User: What surface does this nanobody cover on its target, a DUF4258 domain-containing protein from Candidatus Levybacteria?
Target: MVSSSIVWTNHALLRLRARKLSRQIVEEAVLAPDKTLVNKKGSTEYHKIVKNQTIVAVVKKNEKGEGVVVSAWCNPPNPGTRDFRQKKRYYQMQNASFAKKLWLTFLDQIGL
Starting nanobody: QVQLQESGGGLVMTGGSLRLSCAVSGRTDSLYAVAWFRQAPGKEREFVSGMLVPVNITYSADSVKDRFTISRDKTKNTVYLQMNSLKPEDTAVYYCAATSRPLSGGGFRPEELDYWGQGTQVTVSS

Structure prediction before any mutation:
């Protein structure tokens, strides 16, 4: 068991809760990723496969030089999250009639 | 292509403090991770504290997290381990280790670190 110096903002923690992701699993993805890359914004992306999911964490340094997780998600998304519902909606749209596409678009607008 | 040399070990009383230094030479501009490990007699080498250099994020074993702090002075190419509130169970040979490739699998495991120092003895007496 290890502890990290990752700086967590309130915003990032709220997004983890909404995505049903623990702080610990994200810290493990940063510690021992299966893949890393630097995006065009200069942030480092850490990818780690855990069971049937890929955990992604985006890290950058703040003004003090401290490492901050600015975003994190998983693919496929966890059930019961907005990301999960949006992915399900995407597949529904691929096979949908025009009228159904309008209905599904309306649901997206109101958060359903 | 990276060489590591530890210093600062010695004998210290329980409750004391000690600062270990690790001089890093060679190709230091691409370091990915640096870490301290320790090995007590009859035990396996264990992780103490480490740093992901590009993002300046540190990890510490729970047994030392409130007592030991890893730091790095880039201008001196030196890694430090500040050890406070030392206990007899901290007695071990302390090793500095580093790698220029991303850690994988189990994080700070000895097989993930490509470069190793010779070690420095820390002895904590009661």
């Amino acid at each position: 068991m290890v502890s990290s110096s990752i700086v967590w903002t309130n915003h990032a923690l709220l997004r983890l809760r909404a995505r049903k992701l623990s702080r610990q699993i994200v810290e493990e993805a940063v510690l021992a990723p299966d893949k890393t890359l630097v995006n065009k914004k200069g942030s480092t992306e850490y990818h780690k496969i855990v069971k049937n999911q890929t955990i992604v964490a985006v890290v950058k340094k703040n003004e003090k030089g401290e490492g901050v997780v600015v975003s994190a998600w998983c693919n496929p998304p966890n059930p019961g999250t907005r990301d999960f519902r949006q992915k399900k909606r995407y597949y529904q749209m691929q096979n949908a009639s025009f009228a159904k596409k309008l209905w599904l678009t309306f649901l997206d607008q109101i958060g359903l | 292509q990276v060489q590591l040399q530890e210093s600062g070990g010695g004998l210290v009383m329980t409750g004391g403090s000690l600062r270990l230094s690790c001089a890093v030479s060679g190709r230091t501009d691409s370091l990915y991770a640096v870490a301290w490990f320790r090995q007590a007699p009859g035990k396996e080498r264990e992780f103490v504290s480490g740093m992901l250099v590009p993002v300046n994020i540190t990890y510490s074993a729970d047994s030392v997290k409130d007592r030991f702090t890893i730091s790095r002075d880039k201008t001196k190419n030196t890694v430090y381990l500040q050890m406070n509130s030392l206990k007899p169970e901290d007695t071990a040979v302390y090793y500095c280790a580093a790698t220029s490739r991303p850690l994988s699998g189990g994080g700070f495991r000895p097989e993930e670190l490509d470069y190793w120092g010779q070690g420095t003895q820390v002895t904590v007496s009661s």

Reply: It covers the target's N-terminal strand, a hydrophobic patch at Val30 and Leu31, and a strand around Gly67, mainly using CDR2 and the adjoining framework. Numbering runs sequentially along each chain. However plausible, the structures and binding effects here are computed, not measured.

User: With the starting nanobody as the reference, is aspartate in place of its Tyr32 predicted to strengthen or weaken binding?

Reply: Predicted to weaken it greatly. This CDR1 tyrosine only grazes target Pro33, Thr36 and Tyr46, yet the candidate has no reliable pose. Those light contacts hardly explain the loss.

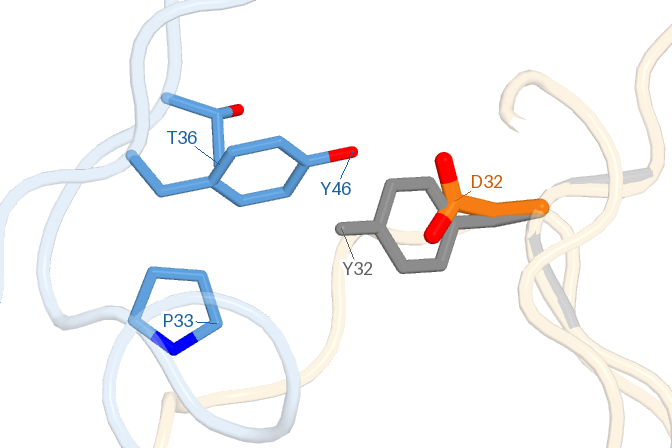
Aspartate in place of Tyr32, overlaid on the reference pose near target Pro33, Thr36 and Tyr46, with the old side chain gray, the new orange and the target blue. Throughout, dashed lines are the polar contacts of just the one model drawn; the text goes by what most predictions agree on, which may be fewer bonds.

User: I'm tempted to drop proline in place of Tyr59 with isoleucine in place of Leu103. Would I miss a better binder?

Reply: No, predicted binding declines sharply. In CDR2, Tyr59 rests against target Ser4 and Leu31 and hydrogen-bonds to the backbone of Glu27 and Leu31. Proline keeps only the Leu31 packing, and neighboring Thr58 loses backbone bonds to target Ser5. Position 103 in CDR3 stays peripheral, so proline is the likelier cause.

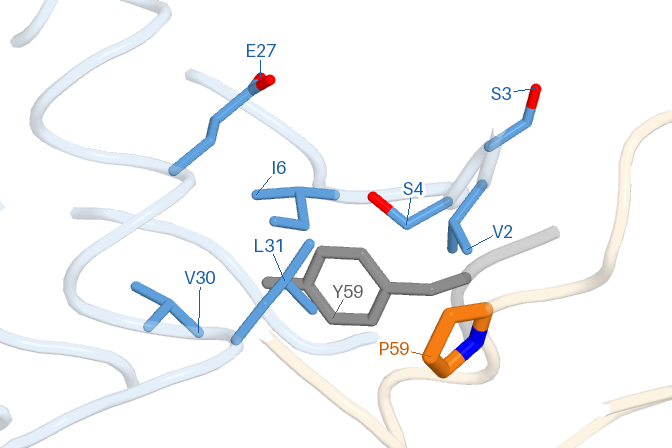
Proline in place of Tyr59, near target Ser4, Glu27 and Leu31.

User: Does valine in place of Ile57, with threonine in place of Ser104, weaken or strengthen binding?

Reply: Neither; the prediction is steady, and the reference stays. Valine, branched and hydrophobic like isoleucine, preserves CDR2's packing against target Ile6 and Gly67. Either residue at 104, in CDR3, only brushes target Ala32 and Pro33.

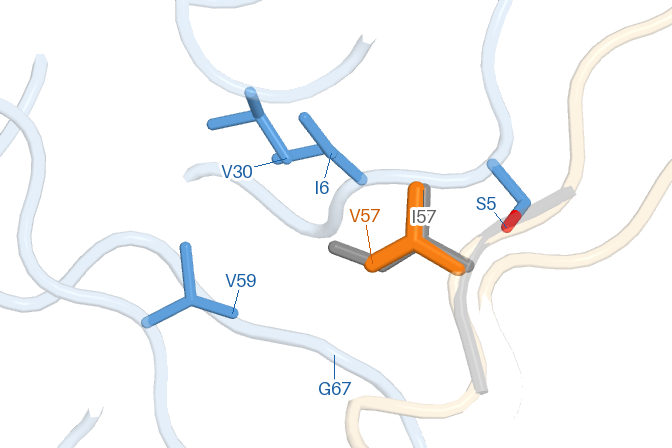
Valine in place of Ile57, near target Ile6 and Gly67.

User: Is aspartate in place of Tyr59 predicted to strengthen or weaken binding?

Reply: To weaken it greatly. Aspartate still touches target Leu31 but gives up tyrosine's other contacts, and the framework loses bonds to target Met1 and Ser3. A short, charged group probably suits this hydrophobic patch poorly.

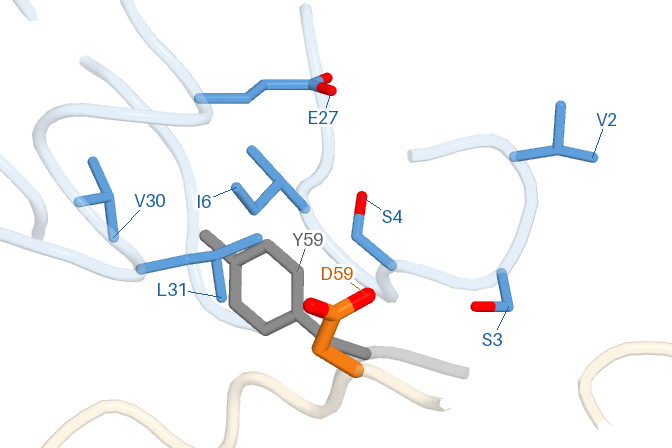
Aspartate in place of Tyr59, near target Ser4, Glu27 and Leu31.

User: Would dropping lysine in place of Thr58 with arginine in place of Gly105 mean missing a better binder?

Reply: Yes, keep it; it is predicted to bind better and becomes the reference. Lys58 retains the backbone bonds to target Ser5, though threonine's side-chain bond goes, as do Tyr59's hydrogen bonds. In CDR3, where glycine made little contact, Arg105 forms a salt bridge with target Asp34. That may drive the gain, but neither mutation appears alone.

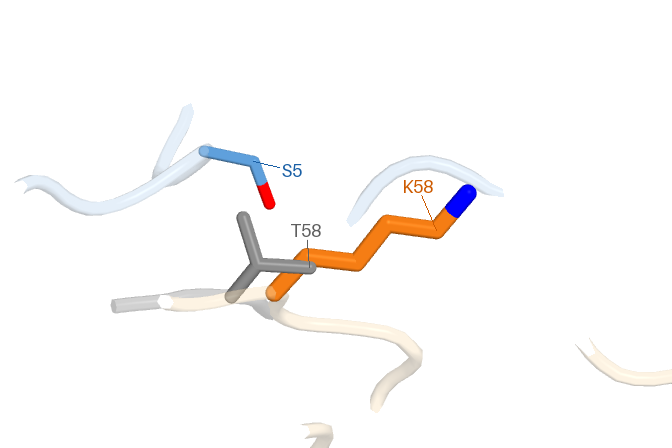
Lysine in place of Thr58, beside target Ser5.

User: Does lysine in place of Tyr59 weaken or strengthen binding?

Reply: It weakens predicted binding severely. Lysine reaches target Leu31 but not Ser4, and framework contacts with target Met1 and Val2 suffer. With either charge faring badly, the missing ring may be what matters.

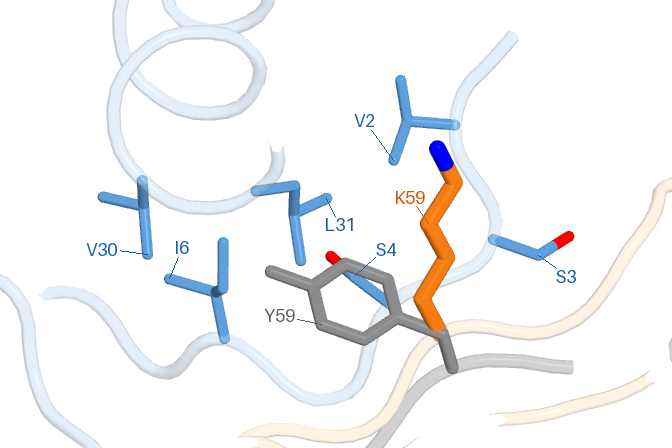
Lysine in place of Tyr59, near target Ser4 and Leu31.

User: Is alanine in place of Pro54 predicted to strengthen or weaken binding?

Reply: Predicted to strengthen it, making this the reference. Proline skims target Lys61, and alanine skims both that and Thr44. Elsewhere, binder Tyr32 settles against target Thr36, and binder Ser104 hydrogen-bonds to the backbone of target Pro33. Removing proline's constraint from CDR2 may let the nanobody seat better.

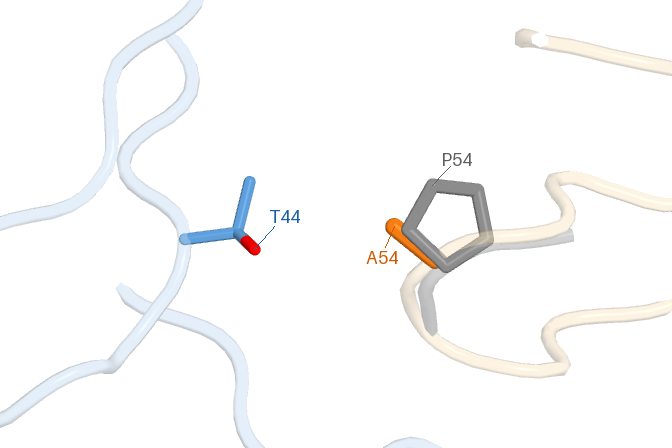
Alanine in place of Pro54, beside target Thr44.

User: I'm tempted to drop lysine in place of Val55 with tyrosine in place of Asn56. Would I miss a better binder?

Reply: No, predicted binding falls steeply. In the reference's CDR2, Val55 nestles against target Tyr46 and Val59 and pairs backbones with Gly67, while Asn56 hydrogen-bonds to the backbone of target Gly65. The candidate has no dependable pose, and either larger side chain could be responsible.

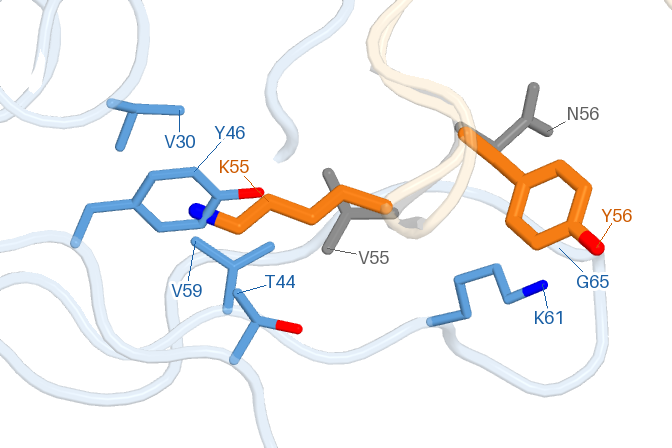
Lysine in place of Val55 and tyrosine in place of Asn56, overlaid on the reference pose near target Tyr46, Val59 and Gly65.

User: Does valine in place of Leu52, with leucine in place of Ile57, weaken or strengthen binding?

Reply: It greatly weakens it in the prediction. Leu52, in CDR2, lies against target Val30, and Ile57 against target Ile6 and Gly67. Both replacements remain hydrophobic, yet no convincing pose emerges, suggesting that shape matters at one or both positions.

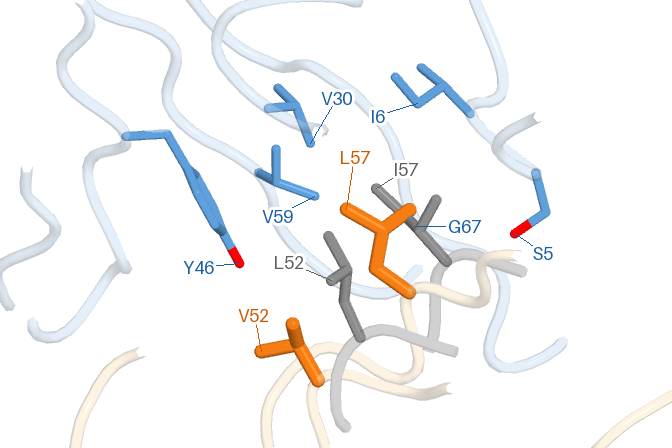
Valine in place of Leu52 and leucine in place of Ile57, near target Ile6, Val30 and Gly67.

User: Is aspartate in place of Leu52 predicted to strengthen or weaken binding?

Reply: To weaken it greatly. The nanobody adopts a different pose, with aspartate just grazing target Asn75. Burying a charge against target Val30 would probably be costly.

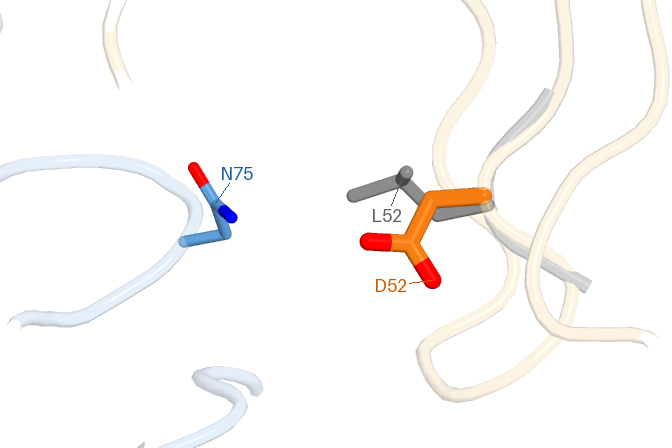
Aspartate in place of Leu52 near target Asn75, with the old binder overlaid on the new pose.

User: Would dropping tyrosine in place of Ile57 mean missing a better binder?

Reply: No, predicted binding is far worse, without a credible pose. The space by target Ile6 and Gly67, which accepts isoleucine or valine, may be too tight for a ring.

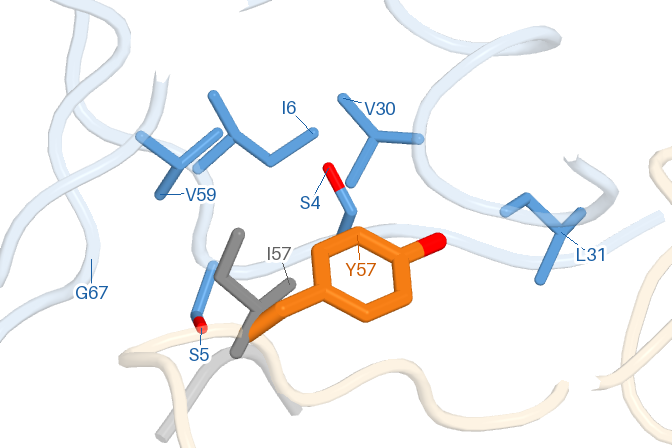
Tyrosine in place of Ile57, overlaid on the reference pose near target Ile6 and Gly67.

User: Does lysine in place of Ile57, with threonine in place of Lys58, weaken or strengthen binding?

Reply: It weakens predicted binding drastically, leaving the pose uncertain. Threonine already paired with target Ser5 in the starting design, so suspicion falls on lysine, which brings length and charge to the hydrophobic contact with target Ile6.

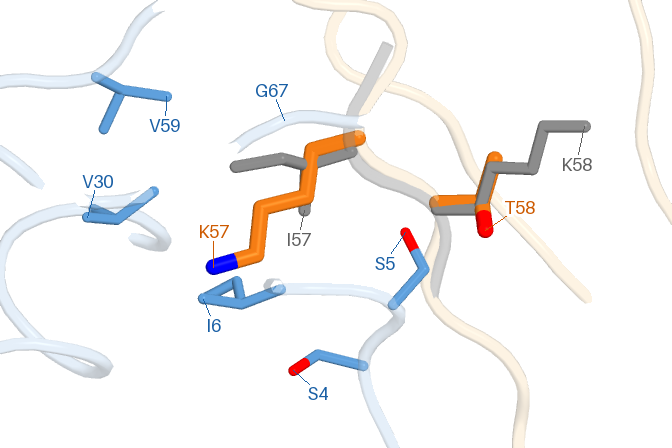
Lysine in place of Ile57 and threonine in place of Lys58, overlaid on the reference pose near target Ser5, Ile6 and Gly67.

User: Is threonine in place of Ser104, with tyrosine in place of Phe108, predicted to strengthen or weaken binding?

Reply: To weaken it greatly. Threonine loses serine's bond to target Pro33, and the CDR3 ring at 108 trades target Leu31 for Val2. Threonine seemed harmless earlier, but that bond had not yet formed, so either mutation could contribute.

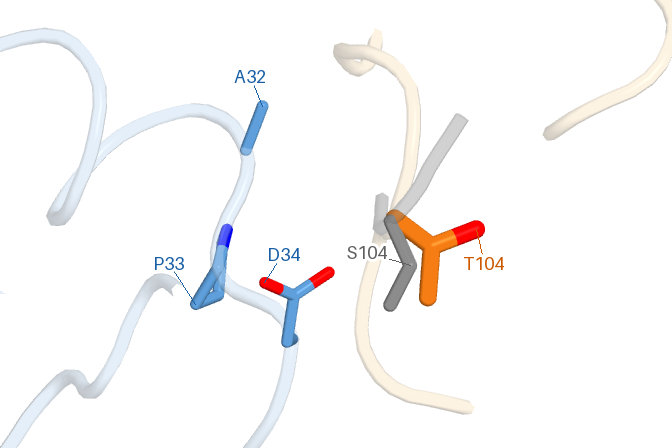
Threonine in place of Ser104, near target Ala32, Pro33 and Asp34.

User: I'm tempted to drop tryptophan in place of Val55 with isoleucine in place of Tyr59. Would I miss a better binder?

Reply: No, expect much weaker binding; the pose is unresolved. Tryptophan may crowd valine's site by target Tyr46 and Val59, while isoleucine may not span target Ser4 and Leu31 as tyrosine does. Their effects cannot be separated.

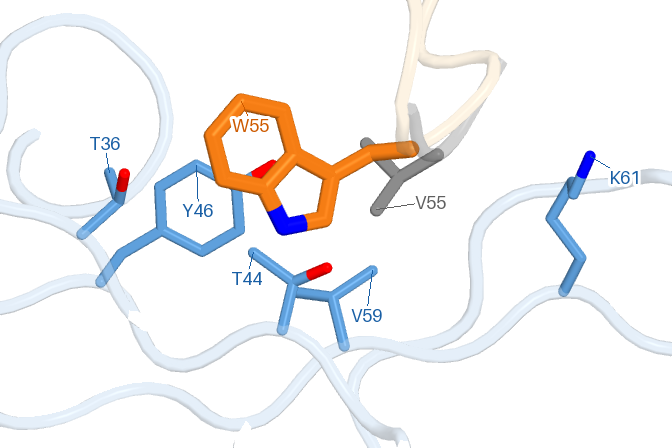
Tryptophan in place of Val55, overlaid on the reference pose near target Tyr46 and Val59.

User: Does phenylalanine in place of Leu52 weaken or strengthen binding?

Reply: It sharply weakens predicted binding, with no trustworthy pose. Hydrophobicity alone seems insufficient against target Val30, where leucine's size and shape probably matter too.

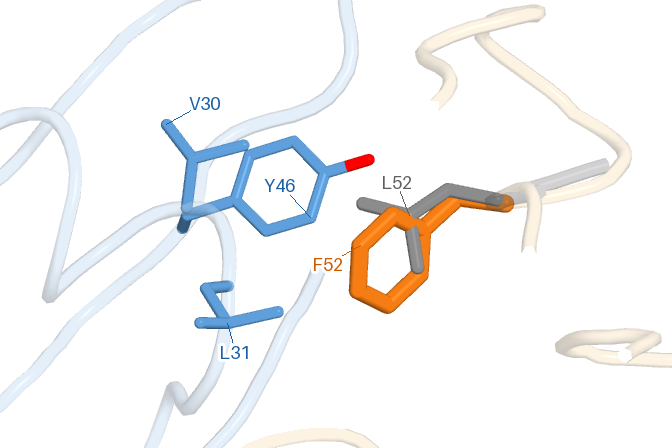
Phenylalanine in place of Leu52, overlaid on the reference pose near target Val30, Leu31 and Tyr46.

User: Is serine in place of Tyr59 predicted to strengthen or weaken binding?

Reply: To weaken it greatly. Serine still touches target Leu31 and gains a bond to Ser3's backbone, but loses Ser4. Binder contacts with target Pro33, Thr36 and Tyr46 also go, suggesting that the ring helps position the whole nanobody.

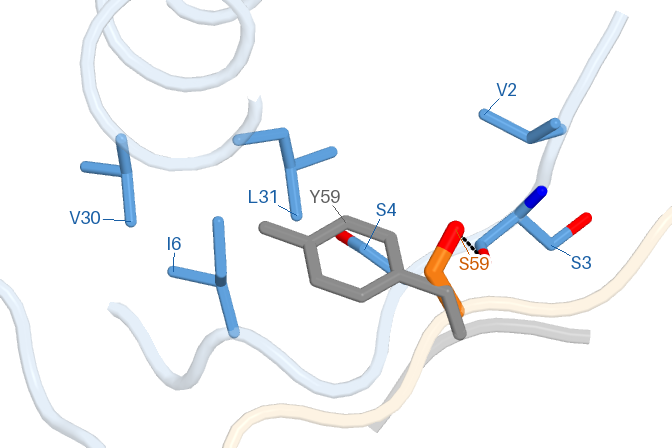
Serine in place of Tyr59, near target Ser3, Ser4 and Leu31.

User: Which design comes out best, and what does this target want?

Reply: The best carries alanine in place of Pro54, lysine in place of Thr58 and arginine in place of Gly105. It has a confidently modelled interface and is predicted to bind far better than the start.
Final nanobody: QVQLQESGGGLVMTGGSLRLSCAVSGRTDSLYAVAWFRQAPGKEREFVSGMLVAVNIKYSADSVKDRFTISRDKTKNTVYLQMNSLKPEDTAVYYCAATSRPLSRGGFRPEELDYWGQGTQVTVSS

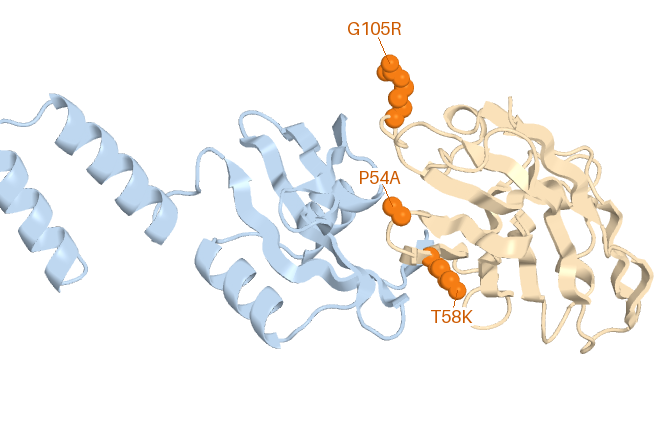
The final complex, with the target pale blue, the binder pale orange and the mutated side chains as orange spheres.

The predictions favor backbone pairing from binder positions 58, 60 and 62 to the target's N-terminal strand, and from 55 to target Gly67. They favor closely fitted aliphatic side chains in CDR2: Leu52 against target Val30, Val55 against Tyr46 and Val59, and isoleucine or valine at 57 against Ile6. Keep the binder's aromatic Tyr32, Tyr59 and Phe108, along with Asn56 and Ser104, although Val55, Asn56, Ser104 and Phe108 change only in paired mutations.

Alanine is preferred to proline at 54. Lys58 and Arg105 are favored together, though the salt bridge to target Asp34 is not evident in the final model. Avoid charge or extra bulk at binder positions 52, 55 and 57, and avoid losing the ring at 59.